# Nanobody substitutions against a Muldoonvirus phage protein

The nanobody covered a surface of a Muldoonvirus phage protein made of strands, neighbouring loops and short helical stretches, where acidic side chains lay among aromatic and aliphatic ones. All structures and binding outcomes here were computed, and none was measured.

Target sequence: MSSKLNVRKFGIVKLKEMSDNAWLNIAGIDATSSTGIKLKKLEGQLIEDAVVFDEYDDGIYLDTWVDARALGAYCLPFSFFEVVSGEVE

Starting nanobody: QVQLQESGGGLVQAGGSLRLSCTYSGQTSDIRAVGWFRQAPGKERETVATINVRYGYTQYADAVKGRFTISRDNAKDTVYLEMNSLKPEDTAVYYCASSPRPYFRIDEINWGQGTQVTVSS

The predicted pose of the binder on its target:
Amino acid sequence: MSSKLNVRKFGIVKLKEMSDNAWLNIAGIDATSSTGIKLKKLEGQLIEDAVVFDEYDDGIYLDTWVDARALGAYCLPFSFFEVVSGEVE
Amino acid sequence: QVQLQESGGGLVQAGGSLRLSCTYSGQTSDIRAVGWFRQAPGKERETVATINVRYGYTQYADAVKGRFTISRDNAKDTVYLEMNSLKPEDTAVYYCASSPRPYFRIDEINWGQGTQVTVSS
Repeated sequence: MSSKLNVRKFGIVKLKEMSDNAWLNIAGIDATSSTGIKLKKLEGQLIEDAVVFDEYDDGIYLDTWVDARALGAYCLPFSFFEVVSGEVE
Repeated sequence: QVQLQESGGGLVQAGGSLRLSCTYSGQTSDIRAVGWFRQAPGKERETVATINVRYGYTQYADAVKGRFTISRDNAKDTVYLEMNSLKPEDTAVYYCASSPRPYFRIDEINWGQGTQVTVSS
């Protein structure tokens, strides 16, 4: 088994307020760039219809990331979010 | 090493269409995502659209939703950006980029050389 992707849907998540250091070192995004400024405006906000992806390769965990409409063309590490409303179908 | 080659840029009238291609070669098994970014004069490079090359999930900037489509052909190691209903504000150098992750980290992005798209009114 080479790779496996788990998809989980949540009704509402909250983007955490993260330090500039966390944005750079965890997400790889310069918090002072125009991209970073736009995304940081979502901090503290409730984000609807979040999709969480967990990826494994040969049974070894690789990454967990989040996509949502509010993020536009960006995905962010799951550690940047807290779940507010439980998983939905 | 991963190499990226863009093609398909050019001059087009407003309302027109253009398709960009990005062919990647080298250690392509390391690629998880490919994206199109653009940079207009005097502006920072911004994300336009991205695709997860393993699973096909796509993301779009709000400014291009409904007008641009990103797609993949894994058999050809190629990602396309189909641009419709083009506007003068879409004028930019468009860069293909690859990532070894499903998202793009500034320190891990592999950039192509870029292709100019000019939309005249």

Numbering is sequential along each chain and follows no antibody scheme.

## Glutamine 59 to glycine, proline 102 to lysine and tyrosine 103 to arginine

Predicted affinity decreased sharply with Gly59, Lys102 and Arg103 together. Originally, CDR2's Gln59 had touched target Asp67, Ala73 and Cys75, while CDR3's Pro102 and Tyr103 lay against target Trp65. The mutant could not be placed reliably, and no single substitution could be blamed.

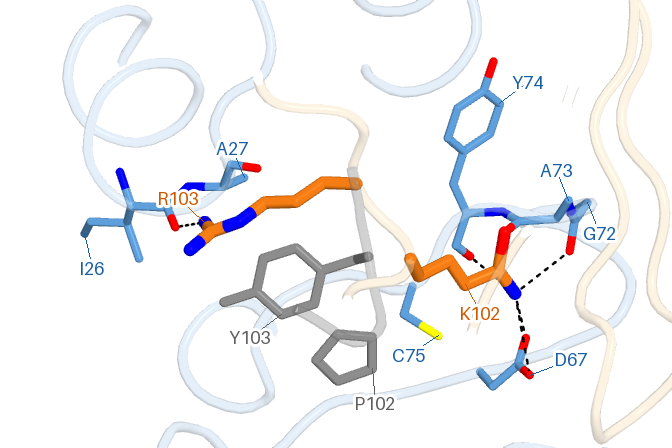
Tyrosine 103 to arginine and proline 102 to lysine (old side chains gray, new orange), with target Asp67, Ala73 and Cys75 among the residues in blue. Throughout, dashed lines are the polar contacts of just the one model drawn; the text goes by what most predictions agree on, which may be fewer bonds.

## Arginine 105 to lysine

Lysine at this CDR3 position left the score about level, so the starting design was kept. Arg105 had hydrogen-bonded to the backbone of target Asn25 and Ile26 and touched Gly28. Lysine lost the Ile26 bond, but new packing elsewhere, including binder Tyr103 against target Pro77, may have compensated.

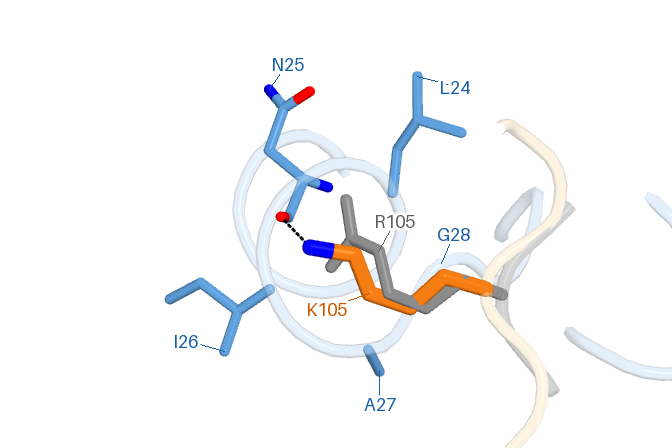
Arginine 105 to lysine, beside target Asn25, Ile26 and Gly28.

## Glycine 56 to aspartate

The Asp56 mutant was far inferior to the start by the score. Gly56, in CDR2, had no lasting target contact and the mutant's placement was uncertain, so contacts did not explain the loss. The loop may need glycine's backbone freedom.

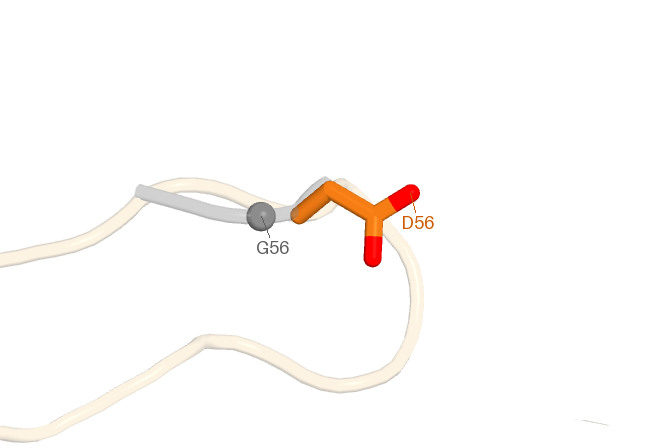
Glycine 56 to aspartate, with no target residue near enough to draw.

## Arginine 105 to tyrosine

Tyrosine here had a strongly negative predicted effect. No dependable complex emerged. A rigid ring may have been unable to follow the target backbone at Asn25 and Ile26 as the flexible arginine had.

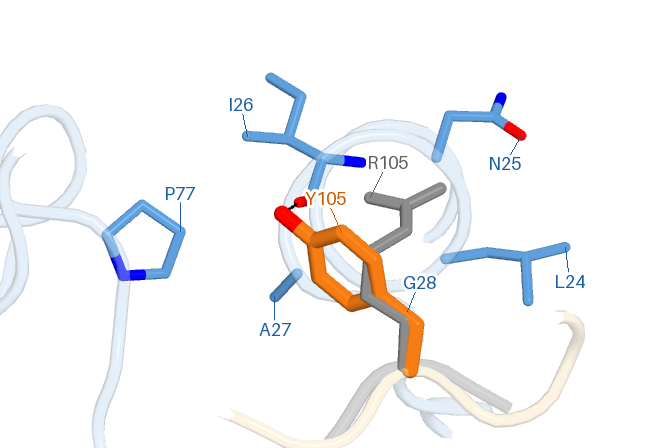
Arginine 105 to tyrosine, near target Asn25, Ile26, Gly28 and Pro77.

## Tyrosine 103 to leucine

With Leu103, predicted affinity decreased greatly. Tyr103 had hydrogen-bonded to target Asp63 and rested against Trp65 and Cys75. Leucine offers neither a hydroxyl nor a flat ring, which may be why no clear binding mode was found.

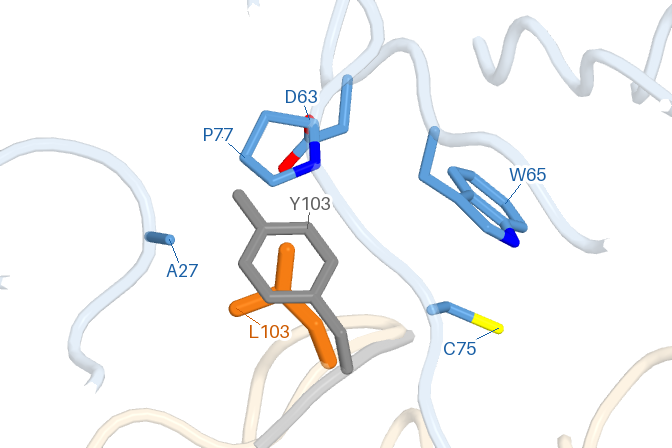
Tyrosine 103 to leucine, overlaid on the earlier pose by target Asp63, Trp65 and Cys75.

## Proline 102 to tryptophan

By the score, Trp102 was far inferior to proline. The compact proline ring had sat against target Trp65. The mutant's position was unresolved, but so large a side chain could have crowded that spot or reshaped CDR3.

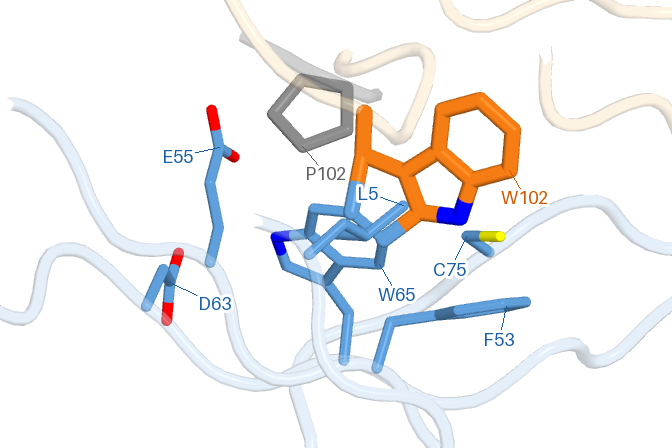
Proline 102 to tryptophan, near target Phe53, Asp63, Trp65 and Cys75.

## Arginine 105 to glutamate

Glutamate caused a large decrease in predicted affinity and left no trustworthy pose. Its carboxylate cannot donate the hydrogen bonds that arginine had made to the target backbone, and its charge may have suited this acidic protein poorly.

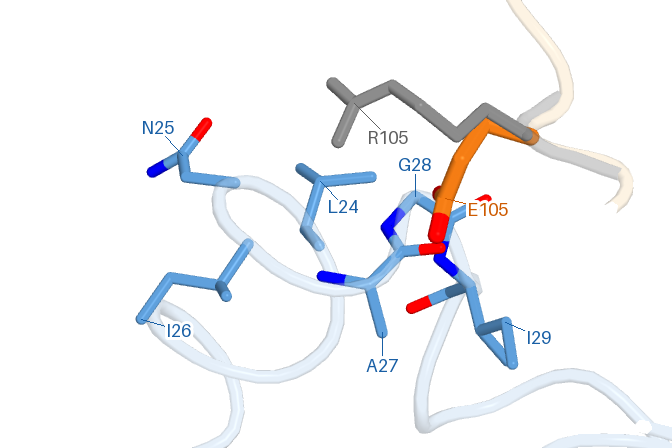
Arginine 105 to glutamate, overlaid on the earlier pose by target Asn25, Ile26 and Gly28.

## Tyrosine 55 to asparagine, proline 102 to glycine and tyrosine 103 to phenylalanine

The predicted effect of Asn55, Gly102 and Phe103 was strongly negative. CDR2's Tyr55 had hydrogen-bonded to target Ser3 and Glu55 and touched Leu5. The mutant lacked that ring, the proline against target Trp65 and the hydroxyl directed at target Asp63. It gave no reliable complex, and the causes could not be separated.

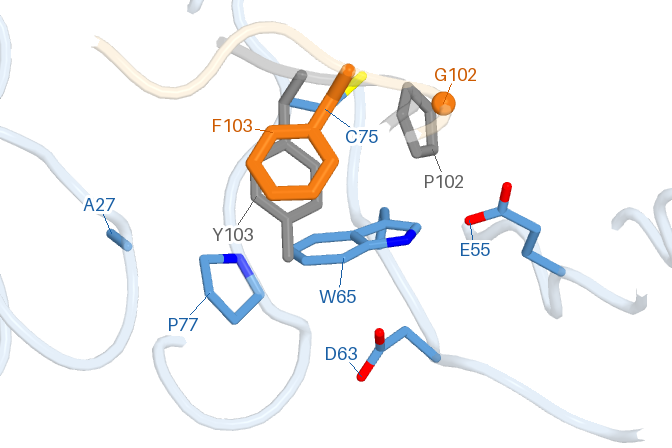
Tyrosine 103 to phenylalanine and proline 102 to glycine, near target Asp63, Trp65 and Cys75.

## Arginine 54 to isoleucine, tyrosine 55 to arginine and tyrosine 103 to phenylalanine

Combining Ile54, Arg55 and Phe103 gave a mutant far inferior by the score to the start, still the best design so far. Isoleucine could not replace binder Arg54's salt bridge to target Glu55, nor phenylalanine the hydrogen bond to target Asp63. Any of the substitutions could have contributed, and the new contacts remained uncertain.

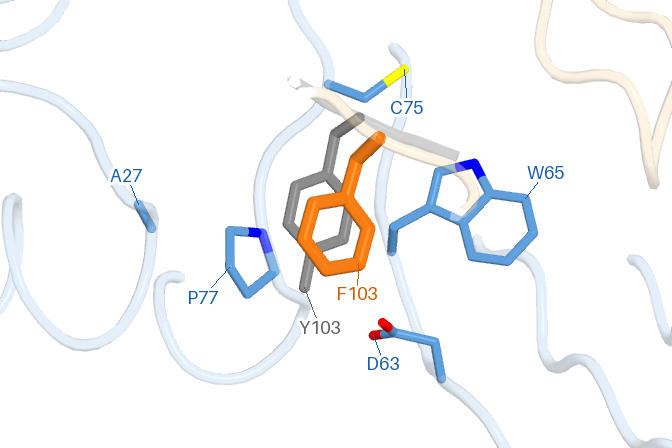
Tyrosine 103 to phenylalanine, overlaid on the earlier pose by target Asp63, Trp65 and Pro77.

## Proline 102 to glutamine, arginine 105 to proline and isoleucine 109 to valine

Predicted affinity increased with Gln102, Pro105 and Val109, and this mutant became the best design so far. Gln102 kept proline's contact with target Trp65 and also reached Cys75. Pro105 leaned on target Ile26 in place of arginine's hydrogen bonds. Val109, like isoleucine, made no persistent contact.

Elsewhere, CDR1's Arg32 gained salt bridges to target Glu55 and Asp57. Binder Arg54 lost its bridge to target Glu55, binder Tyr57 left target Leu5, and binder Tyr60 lost its backbone hydrogen bond to target Ala73. This suggested that the nanobody had settled differently, though no substitution could be credited alone.

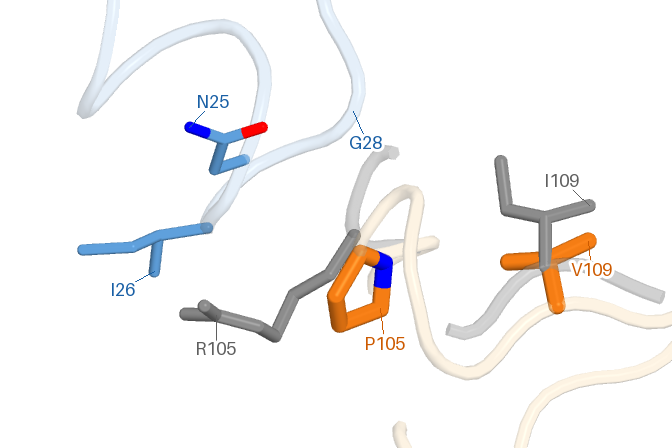
Arginine 105 to proline and isoleucine 109 to valine, with target Asn25, Ile26 and Gly28 and the old binder overlaid on the new pose.

## Glutamine 102 to glycine

Against the new best design so far, Gly102 had a strongly negative predicted effect. It removed the side chain that had met target Trp65 and Cys75 and may have loosened CDR3. No convincing pose remained.

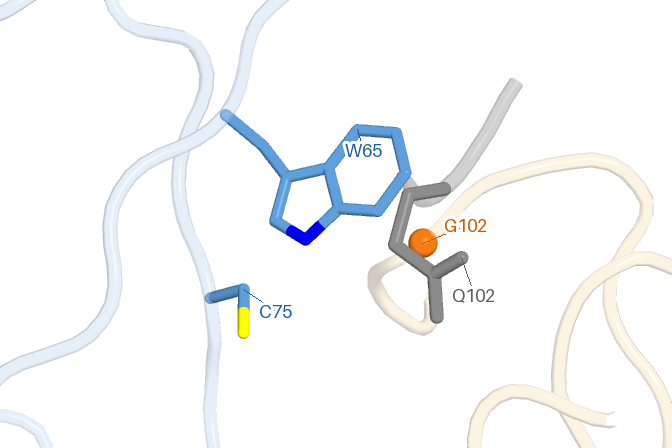
Glutamine 102 to glycine, beside target Trp65 and Cys75.

## Arginine 32 to serine, threonine 50 to isoleucine and isoleucine 106 to tryptophan

Ser32, Ile50 and Trp106 together decreased predicted affinity steeply. Arg32 had paired with target Glu55 and Asp57, Thr50 had only grazed target Ala73, and Ile106 had rested on target Leu24 and Asn25. Lost charge pairing and added bulk were both plausible causes, but the mutant could not be positioned with confidence.

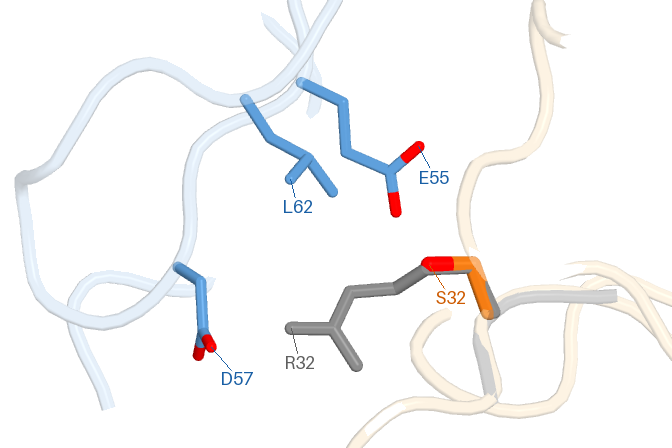
Arginine 32 to serine, overlaid on the earlier pose by target Glu55, Asp57 and Leu62.

## Tyrosine 103 to phenylalanine

Phe103 alone was far inferior by the score to the best design so far. The ring still lay against target Trp65 and Pro77 and also met Ala27, Cys75 and Leu76, but the hydrogen bond to Asp63 was gone. Binder Thr47 lost its backbone hydrogen bond to target Tyr74, and binder Ile106 left target Leu24. Ring packing apparently could not make up for the missing hydroxyl.

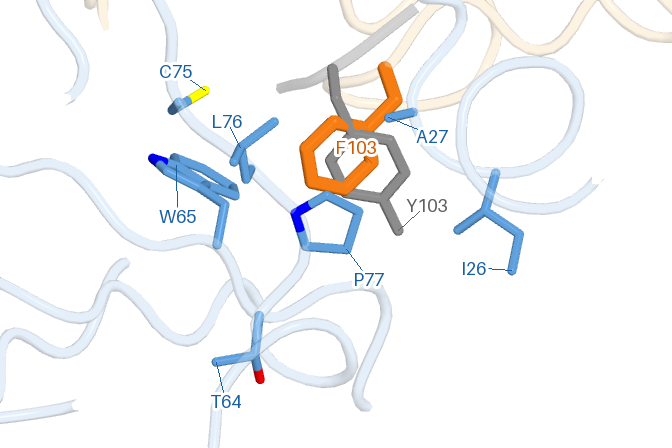
Tyrosine 103 to phenylalanine, among target Ala27, Trp65, Cys75, Leu76 and Pro77.

## Proline 105 to alanine

A large decrease in predicted affinity followed the change to Ala105. Proline had touched target Ile26, whereas the mutant had no well-defined placement. Since arginine and lysine had been tolerated earlier, this position may need either hydrogen bonds to the target backbone or proline's restraint on the loop.

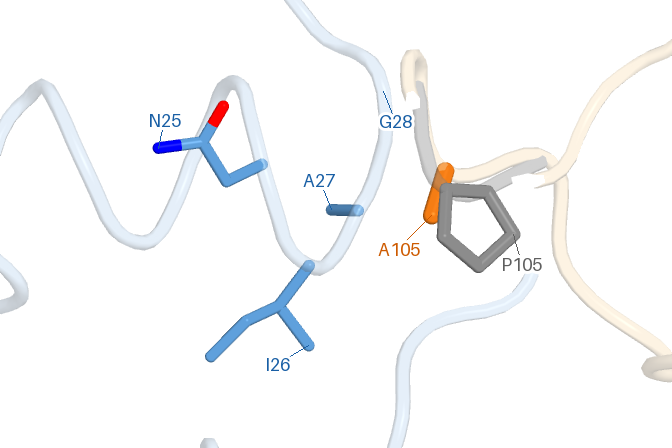
Proline 105 to alanine, overlaid on the earlier pose by target Asn25, Ile26 and Gly28.

## Tyrosine 55 to leucine

The Leu55 mutant was superior by the score and was carried forward. Leucine kept tyrosine's packing against target Ser3, Lys4, Leu5 and Glu55 while giving up a hydrogen bond to the backbone of target Tyr56. Binder Arg32's packing on target Glu55 and binder Thr47's backbone bond to target Tyr74 also disappeared. A smaller nonpolar side chain may have fitted this patch better, although no new contact explained the gain.

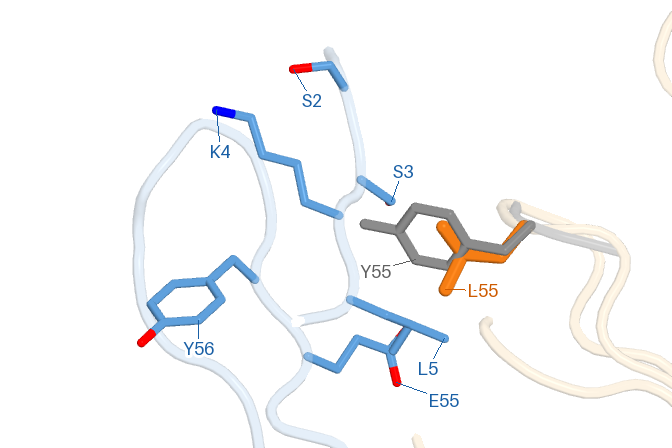
Tyrosine 55 to leucine, beside target Ser3, Lys4, Leu5, Glu55 and Tyr56.

## Alanine 33 to threonine

Added to the Leu55 design, Thr33 had a positive predicted effect and was kept. Neither residue at this CDR1 position was in steady touch with the target, so contacts offered no explanation. Threonine might have steadied the backbone beside binder Arg32.

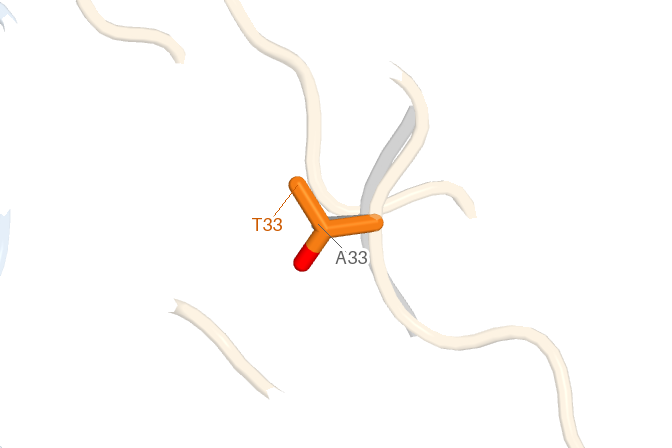
Alanine 33 to threonine, with no target residue near enough to draw.

## The overall best design

The best design carried alanine 33 to threonine, tyrosine 55 to leucine, proline 102 to glutamine, arginine 105 to proline and isoleucine 109 to valine. It was far superior to the start by the score, and its interface was predicted with confidence.

Final nanobody: QVQLQESGGGLVQAGGSLRLSCTYSGQTSDIRTVGWFRQAPGKERETVATINVRLGYTQYADAVKGRFTISRDNAKDTVYLEMNSLKPEDTAVYYCASSPRQYFPIDEVNWGQGTQVTVSS

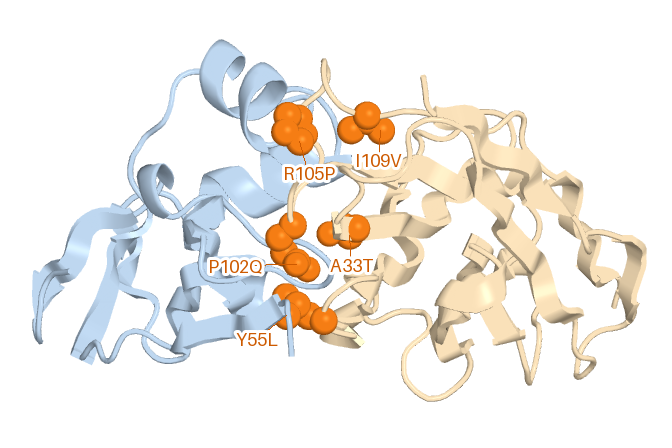
The whole final complex, with the target pale blue, the binder pale orange and the substituted side chains as orange spheres.

## What the predictions favored

The predictions favored a CDR3 built around target Asp63 and Trp65. Binder position 103 needed tyrosine, apparently for its hydroxyl as well as its ring, while binder Arg101 formed a salt bridge to that same aspartate. Glutamine or proline suited position 102, against the target tryptophan. At 105, arginine and lysine performed alike, and proline served alongside Gln102 and Val109.

Elsewhere, leucine was preferred at binder position 55, over the target's N-terminal strand, and threonine at 33. In the final model, binder Arg32 and Arg54 met the target's acidic Glu55 and Asp57 patch, binder Tyr57 and Gln59 hydrogen-bonded to target Asp67, and framework Glu44 and Thr47 held target Ser34 and Tyr74, though none of these supporting residues was tested alone.

The single substitutions to avoid, by these predictions, were aspartate at 56, glycine or tryptophan at 102, leucine or phenylalanine at 103, and tyrosine, glutamate or alanine at 105.